The target, a DNA-binding protein inhibitor Id-2-related protein from Gammaproteobacteria (possibly one domain of it): MKFNQEHIAELNLLLQFDLSSAATGIKVHNEAAEDVRNAVARLFAKGLCTKTDGGYLTDEGIEVAEHAEKVLRVLSA

The starting binder, a nanobody: QVQLQESGGGLVQAGGSLRLSCAASGIIISKKVVAWYRQTPGKQRERIAIISLLGRPDYVDSVKGRFTISRDDAKNTMYLQMNSLIPEDTAVYYCNLAIDVNGKAVEFWGRGTQVTVSS

This is the structural model for those sequences.
């Protein structure tokens, strides 16, 4: 089992949320690339963010985003 | 054919409780994301409760502490326990199931059940 391109798009979106501030969210505009718009909709459908175009992370979304950040940090070292 | 059927709505006095049920057929809800939405006239449908893939419930602030989402995978049914109801909770309530089909989120909806909270 390995990461595919859809997983990578979702991971990169999770990393765009500012984990140091609960007041900061994201918005994926209707004019964004289709793969980005589909990825944020998948995050919403999985219960990781609060709106179909982003919003804020849910509690589980925060936990998953923290793991994604740790993975990226280690693999980038 | 996937079908979601809500039940348990109705008229209740403020401060009261209701339990909504949503029975699924044509799809197994186990290991899938399940949610409850509500809609008042003139407003967009709002997701108020969700169980994530890892089984963690999450709620919008307006219902935290009063509403509880749960599931019984053996009965292929999800629930919404609604306590301490207030008139602002009056809405049509929908159950929702979401899956990923070829990279797109695909949603299934129930027909909705009316909840009316009188003062």
């Amino acid at each position: 089992m390995k990461f595919n391109q859809e997983h990578i798009a979702e991971l990169n979106l999770l990393l765009q949320f500012d984990l140091s501030s609960a007041a900061t969210g994201i918005k994926v505009h209707n004019e964004a690339a289709e793969d980005v718009r589909n990825a944020v909709a998948r995050l919403f459908a999985k219960g990781l963010c609060t709106k179909t175009d982003g919003g804020y992370l849910t509690d589980e979304g925060i936990e998953v985003a923290e793991h994604a950040e740790k993975v990226l940090r280690v693999l980038s070292a | 054919q996937v079908q979601l059927q809500e039940s348990g709505g109705g008229l209740v006095q403020a401060g009261g409780s209701l339990r909504l049920s949503c029975a699924a057929s044509g799809i197994i809800i186990s290991k899938k994301v399940v949610a409850w939405y509500r809609q008042t006239p003139g407003k967009q449908r709002e997701r108020i409760a969700i169980i994530s893939l890892l089984g963690r419930p999450d709620y919008v602030d307006s219902v935290k502490g009063r509403f509880t989402i749960s599931r019984d995978d053996a009965k292929n049914t999800m629930y919404l326990q609604m306590n301490s109801l207030i008139p602002e909770d009056t809405a049509v309530y929908y159950c929702n199931l979401a899956i990923d089909v070829n990279g797109k989120a695909v949603e299934f909806w129930g027909r909705g059940t009316q909840v009316t909270v009188s003062s």

The site lay across helices and loops of the target. Its helical residues A41, F44 and A45 offered nonpolar surface beside the basic R42 and K46, while loops supplied G47, C49 and T58. Negative charge came from the target's E6 and E34 and from a helical cluster of D59, E60 and E63.

Residues are numbered sequentially along each chain, without an antibody numbering scheme. All structures and binding effects here were inferred by computation, and none was measured. Each step mutated the running best, initially the starting nanobody, which could not be placed reliably on the target.

The predicted effect of the first step, I50S+L53V+D58S+A105G, was detrimental. It shortened three side chains in CDR2 and removed a methyl group in CDR3. With neither design reliably placed, contacts could not explain the loss.

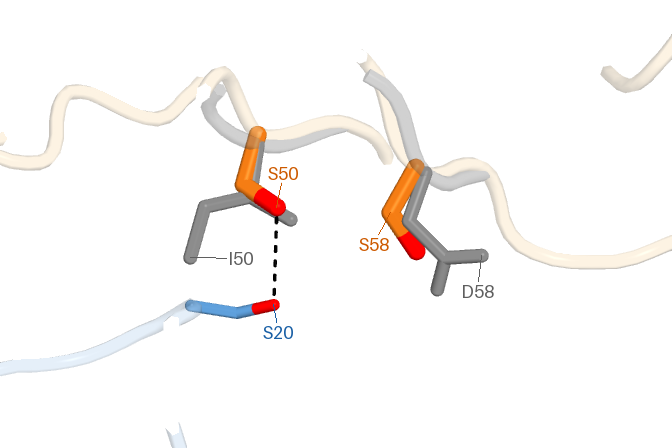
I50S and D58S near target S20, with the old binder laid onto the new pose; close-ups show old side chains in gray, new ones in orange and target residues in blue. Here and below, any dashes link polar atoms that lie close in one sampled model; only those that persist from model to model count as bonds in the text.

The I99F variant was predicted to bind the target worse. Exchanging a branched side chain for an aromatic ring in CDR3 left the binding mode unresolved, and the mutation was dropped.

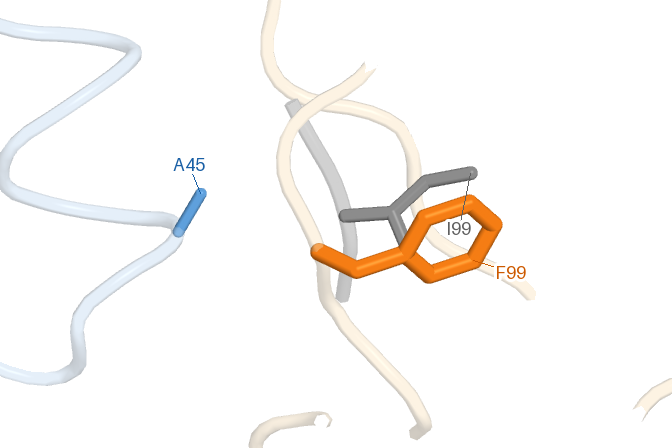
I99F and target A45, with the old binder laid onto the new pose.

For this binder, V33M was expected to hinder binding. Methionine gave CDR1 a longer, more flexible side chain, but no dependable interface emerged from which to read a cause. Valine stayed.

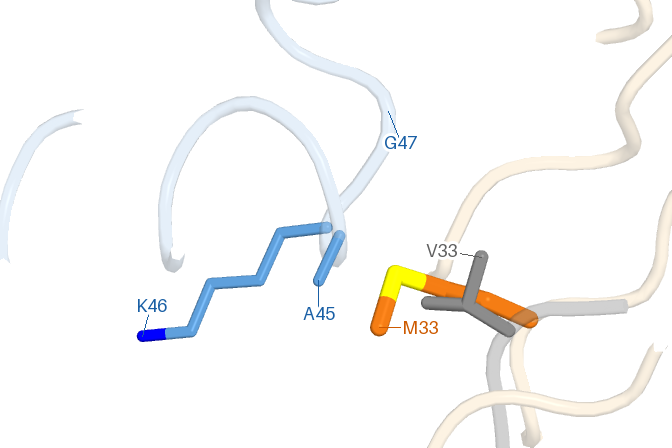
V33M beside target A45, K46 and G47.

S52A+L53F+D58S+K104Y weakened predicted binding. The set added aromatic rings to CDR2 and CDR3 and took a charge from each. Placement remained uncertain, and the starting design was still the running best.

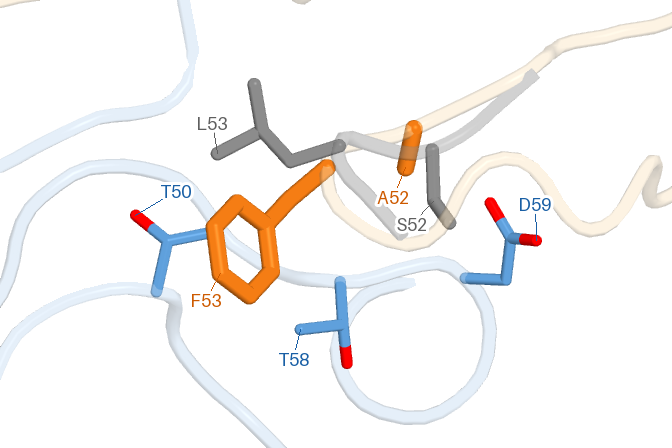
L53F and S52A with target T50, T58 and D59, the old binder laid onto the new pose.

Judged against the running best, A105V conferred improved binding in the model. The nanobody now took a well-defined position, with V105 of CDR3 resting against target A41, R42 and A45. These residues share one face of a helix, where the small alanines leave a shallow nonpolar patch. Valine's extra methyl groups plausibly covered it well enough to settle the complex, and the mutation was carried forward.

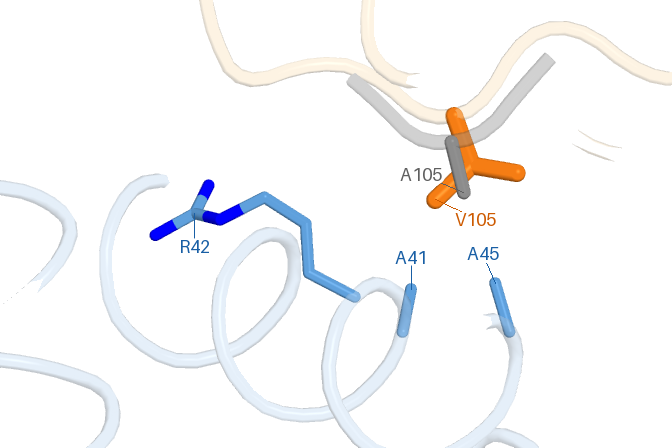
A105V against target A41, R42 and A45.

The computed effect of V105D on affinity was strongly detrimental, and the defined binding mode disappeared. Aspartate is close to valine in size, which suggested a chemical cause: a carboxylate would have to shed water to lie against target A41 and A45. The nearby target R42 apparently did not compensate.

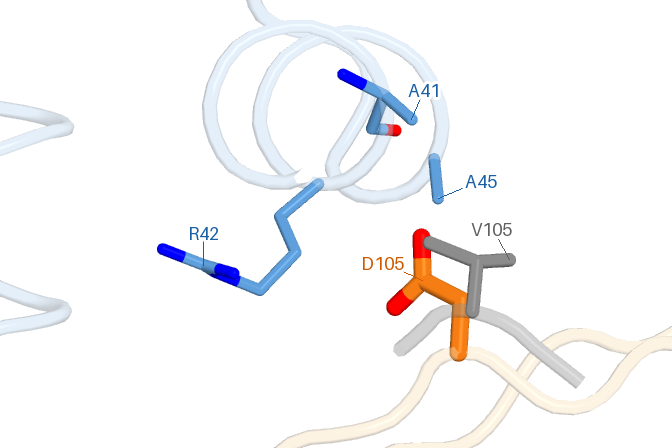
V105D laid onto the earlier design's pose, with target A41, R42 and A45.

The E107F variant was predicted to bind better and became the running best. The CDR3 glutamate had made no persistent contact, whereas phenylalanine lay against target F44. Burying aromatic surface on both partners probably outweighed the accompanying loss of contact between binder L54 and target E60.

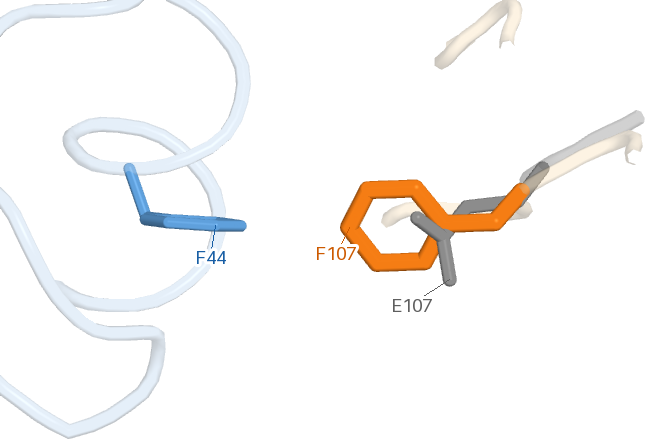
E107F beside target F44.

For this binder, V105Y was expected to hinder binding severely. Where valine had fitted against target A41, R42 and A45, tyrosine left no reliable arrangement. Its ring was probably too large for a position so close to the helix.

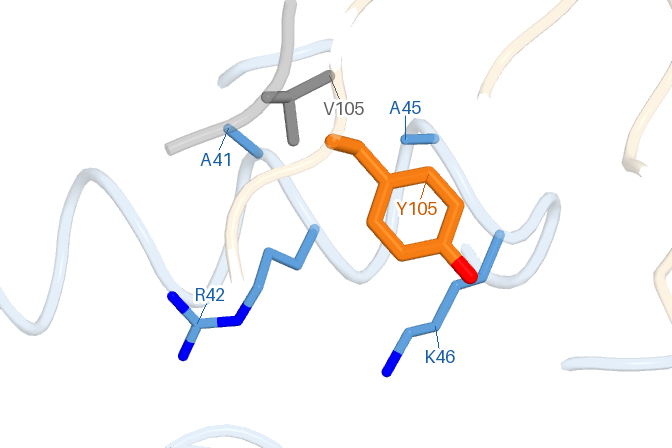
V105Y with target A41, R42, A45 and K46.

S52T+D58S+G103R+K104R greatly weakened predicted binding, although the contacts looked favorable. Binder T52 kept the hydrogen bond to target E60, R104 kept the salt bridge to target E34, and R103 added one to target E6 while retaining its backbone bond to target R42. Binder S58 gave up contact with target T58 but also removed a like charge near target D59. These changes did not explain so large a loss, and the whole set was discarded.

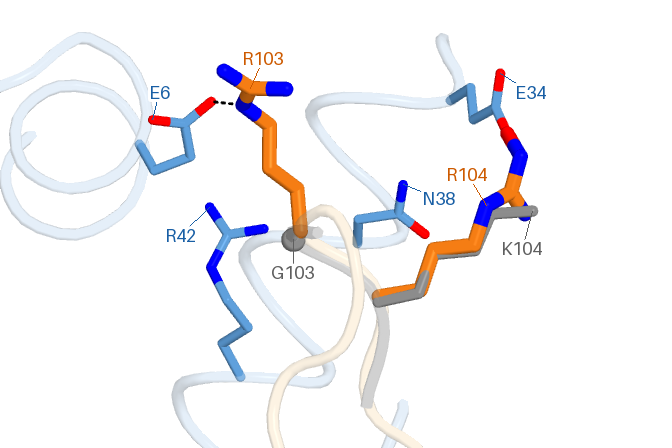
G103R and K104R with target E6, E34, N38 and R42.

Judged against the running best, N102H conferred no appreciable change in modelled binding. Either side chain at this CDR3 position only grazed target E6. Contacts appeared between binder V33 and target K46 and between binder L54 and target E60, but brought no clear benefit, so asparagine remained.

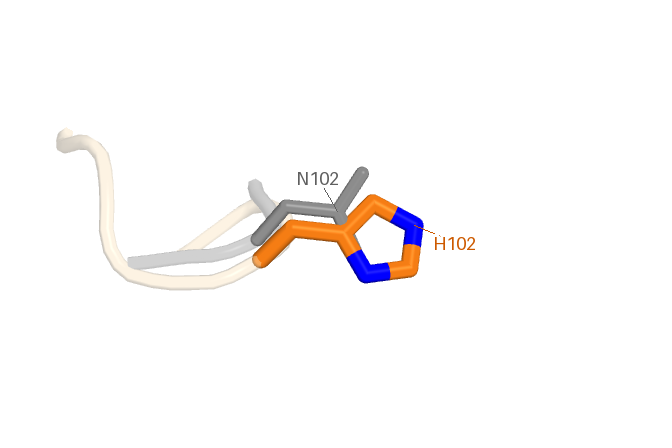
N102H, with no target residue close enough to be drawn.

The predicted effect of S52R+R56H+D100A+K104Q was strongly detrimental, and the complex lost its definition. Binder S52 had hydrogen-bonded to target E60, while binder R56 and K104 had formed salt bridges with target E63 and E34, respectively. Disrupting these, or crowding position 52, may have outweighed any relief from removing the binder's D100 charge near target E6. No single mutation could be blamed.

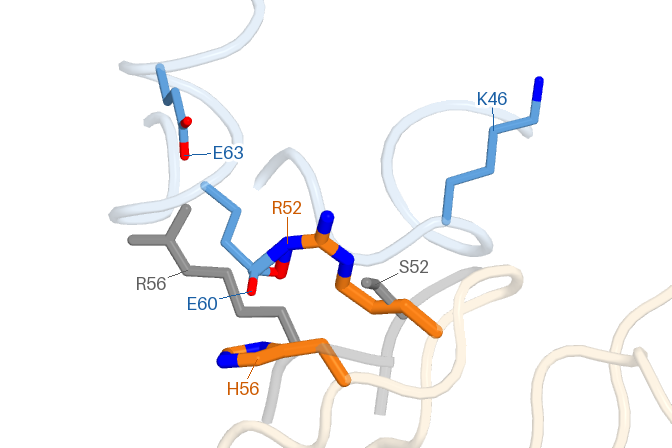
S52R and R56H with target K46, E60 and E63.

The I50F variant bound the target better in the model and was kept. Isoleucine at this CDR2 position had only brushed the target from F44 through G47; phenylalanine made firm contact with target G47 and T58. Glycine leaves its backbone exposed, which may have given the flat ring a surface to lie on. Binder V33 and L54 also met target K46 and E60, respectively, but the same contacts had accompanied N102H without benefit, making the ring's own fit the likelier cause.

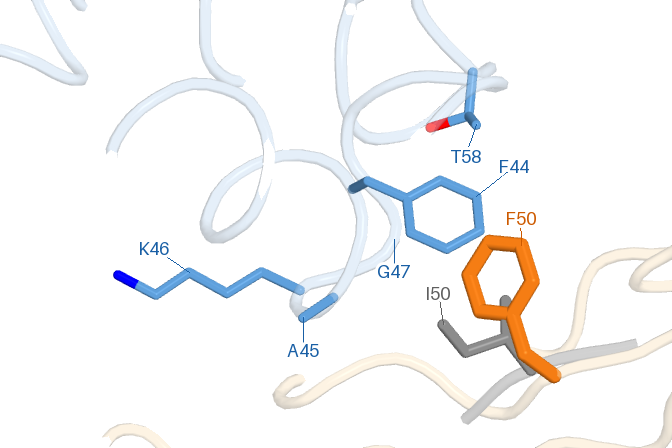
I50F with target F44, A45, K46, G47 and T58.

For this binder, S52G+A98V+I99F+D100V was predicted to help binding, and all four mutations were carried forward. In CDR3, V98 pressed against target A45, which alanine had scarcely reached, and F99 came just within reach of it. Binder V100 replaced an acid near target E6 with a nonpolar group against target R42.

In CDR2, glycine gave up the serine's hydrogen bond to target E60, but the backbones of binder L53, L54 and G55 now bonded to that glutamate. Removing the side chain may have let the loop close around the carboxylate. Meanwhile, binder R47 lost its hydrogen bonds to the target backbone at F44 and C49, and binder G103 lost its bond to target E6. The gain belonged to the set as a whole.

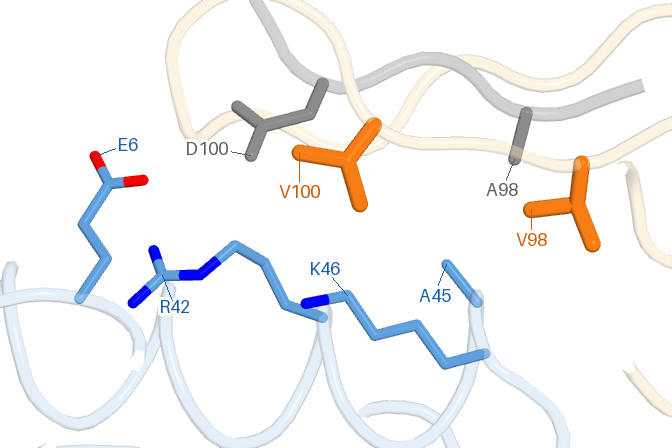
D100V and A98V with target E6, R42, A45 and K46.

V105A had essentially no effect on predicted binding. Alanine still touched target A41 but no longer reached R42 or A45. Valine had mattered in the starting design, so the interface built since then had probably made its extra contacts less necessary. The running best retained V105.

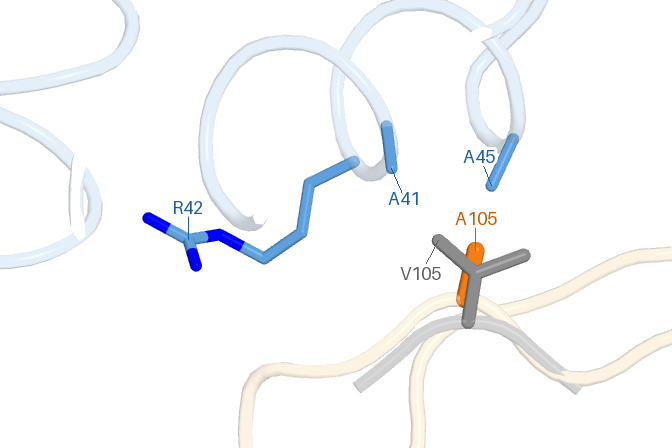
V105A against target A41, R42 and A45.

Judged against the running best, L54M left computed binding about the same. Methionine preserved both the backbone hydrogen bond and the side-chain contact with target E60 and extended to target E63, while binder R56 lost its packing against target D59. The changes may have offset each other, and leucine stayed.

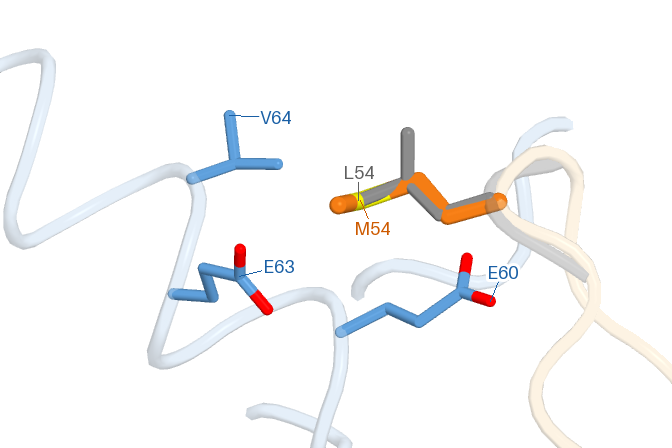
L54M with target E60, E63 and V64.

The expected effect of V105K on affinity was strongly detrimental. Lysine kept contact with target A41 and lost R42 and A45. Alanine had done the same without penalty, so the likelier cause was a long, positively charged side chain on a nonpolar patch beside target R42.

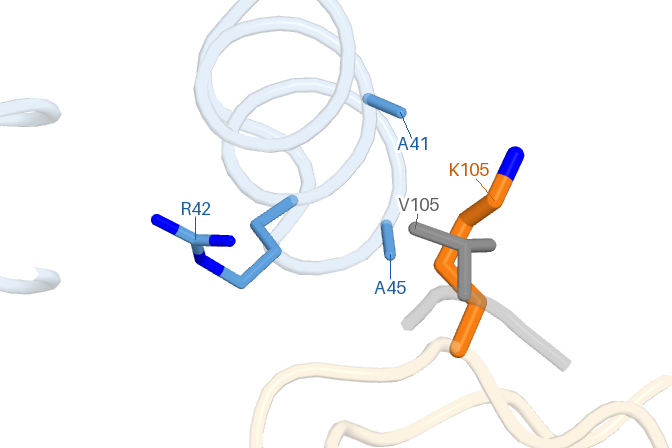
V105K against target A41, R42 and A45.

The R56N variant was predicted to bind about as well and was not adopted. In CDR2, arginine had formed a salt bridge with target E63 and a hydrogen bond to the backbone of target D59. Asparagine lost both but stayed against target E60, keeping the backbone bond and adding one from its side chain, which perhaps compensated.

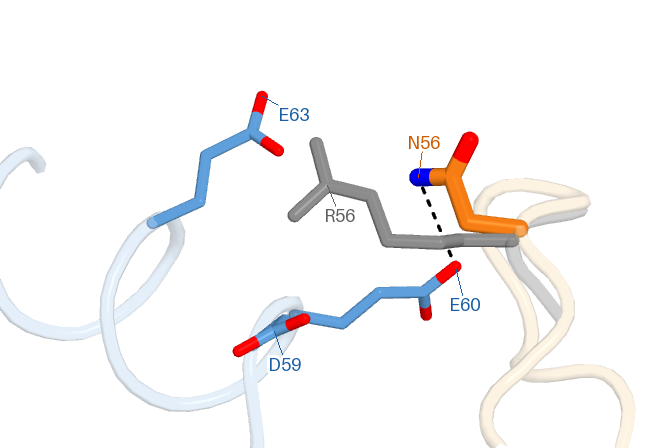
R56N with target D59, E60 and E63.

For this binder, V105F greatly hindered modelled binding. The ring still touched target A41, R42 and A45, but binder V100 and G103 lost their contacts with target R42, and binder R56 its packing against target D59. Binder R47 regained its hydrogen bonds to the target backbone without rescuing the design. The added bulk seemed to displace neighboring parts of CDR3, consistent with the tyrosine result.

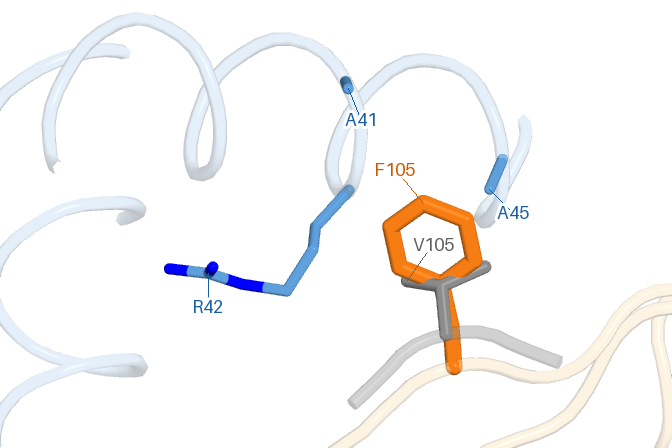
V105F with target A41, R42 and A45, the old binder laid onto the new pose.

G52D sharply weakened predicted binding, and the nanobody could no longer be placed reliably. Glycine had sat at the edge of target E60, beside the CDR2 backbone that held it. Aspartate probably both crowded and repelled that glutamate, and the mutation was rejected.

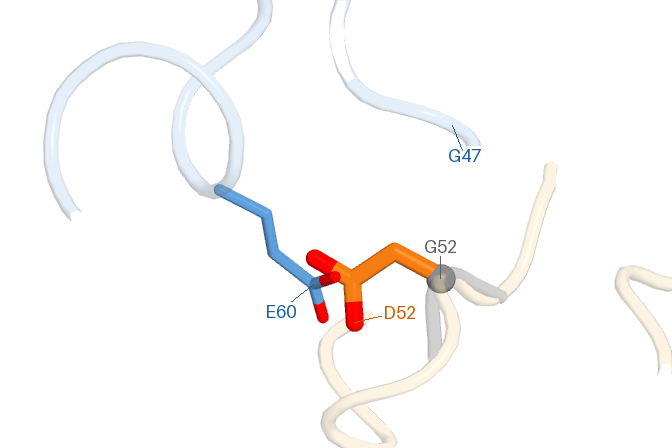
G52D laid onto the earlier design's pose, with target G47 and E60.

The best design overall carried I50F+S52G+A98V+I99F+D100V+A105V+E107F. It had a confidently modelled interface and was predicted to bind far better than the start.

Its sequence: QVQLQESGGGLVQAGGSLRLSCAASGIIISKKVVAWYRQTPGKQRERIAFIGLLGRPDYVDSVKGRFTISRDDAKNTMYLQMNSLIPEDTAVYYCNLVFVVNGKVVFFWGRGTQVTVSS

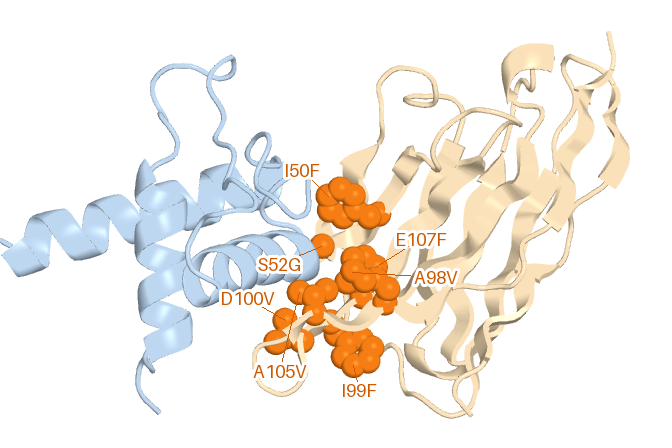
The final complex, with the target in pale blue, the binder in pale orange and side chains that differ from the start as orange spheres.

The predictions favored a binder that covered the target's A41, R42 and A45 with compact nonpolar side chains, here V98, V100 and V105. Binder position 105 needed to be small and uncharged: valine served, alanine sufficed in the developed interface, and aspartate, lysine, phenylalanine and tyrosine were all heavily penalized. Aromatic rings were favored instead at binder position 107, against target F44, and at position 50, against target G47 and T58.

At target E60, the preferred arrangement was hydrogen bonding from the binder's backbone at positions 53 to 56, with glycine at 52, although that glycine was introduced only as part of a set. Binder positions 54 and 56 tolerated methionine and asparagine, respectively. The predictions argued against an acid at binder position 52, against bulk or charge at 105, and against relying on salt bridges, since one was gained in a much poorer variant and another lost at no evident cost.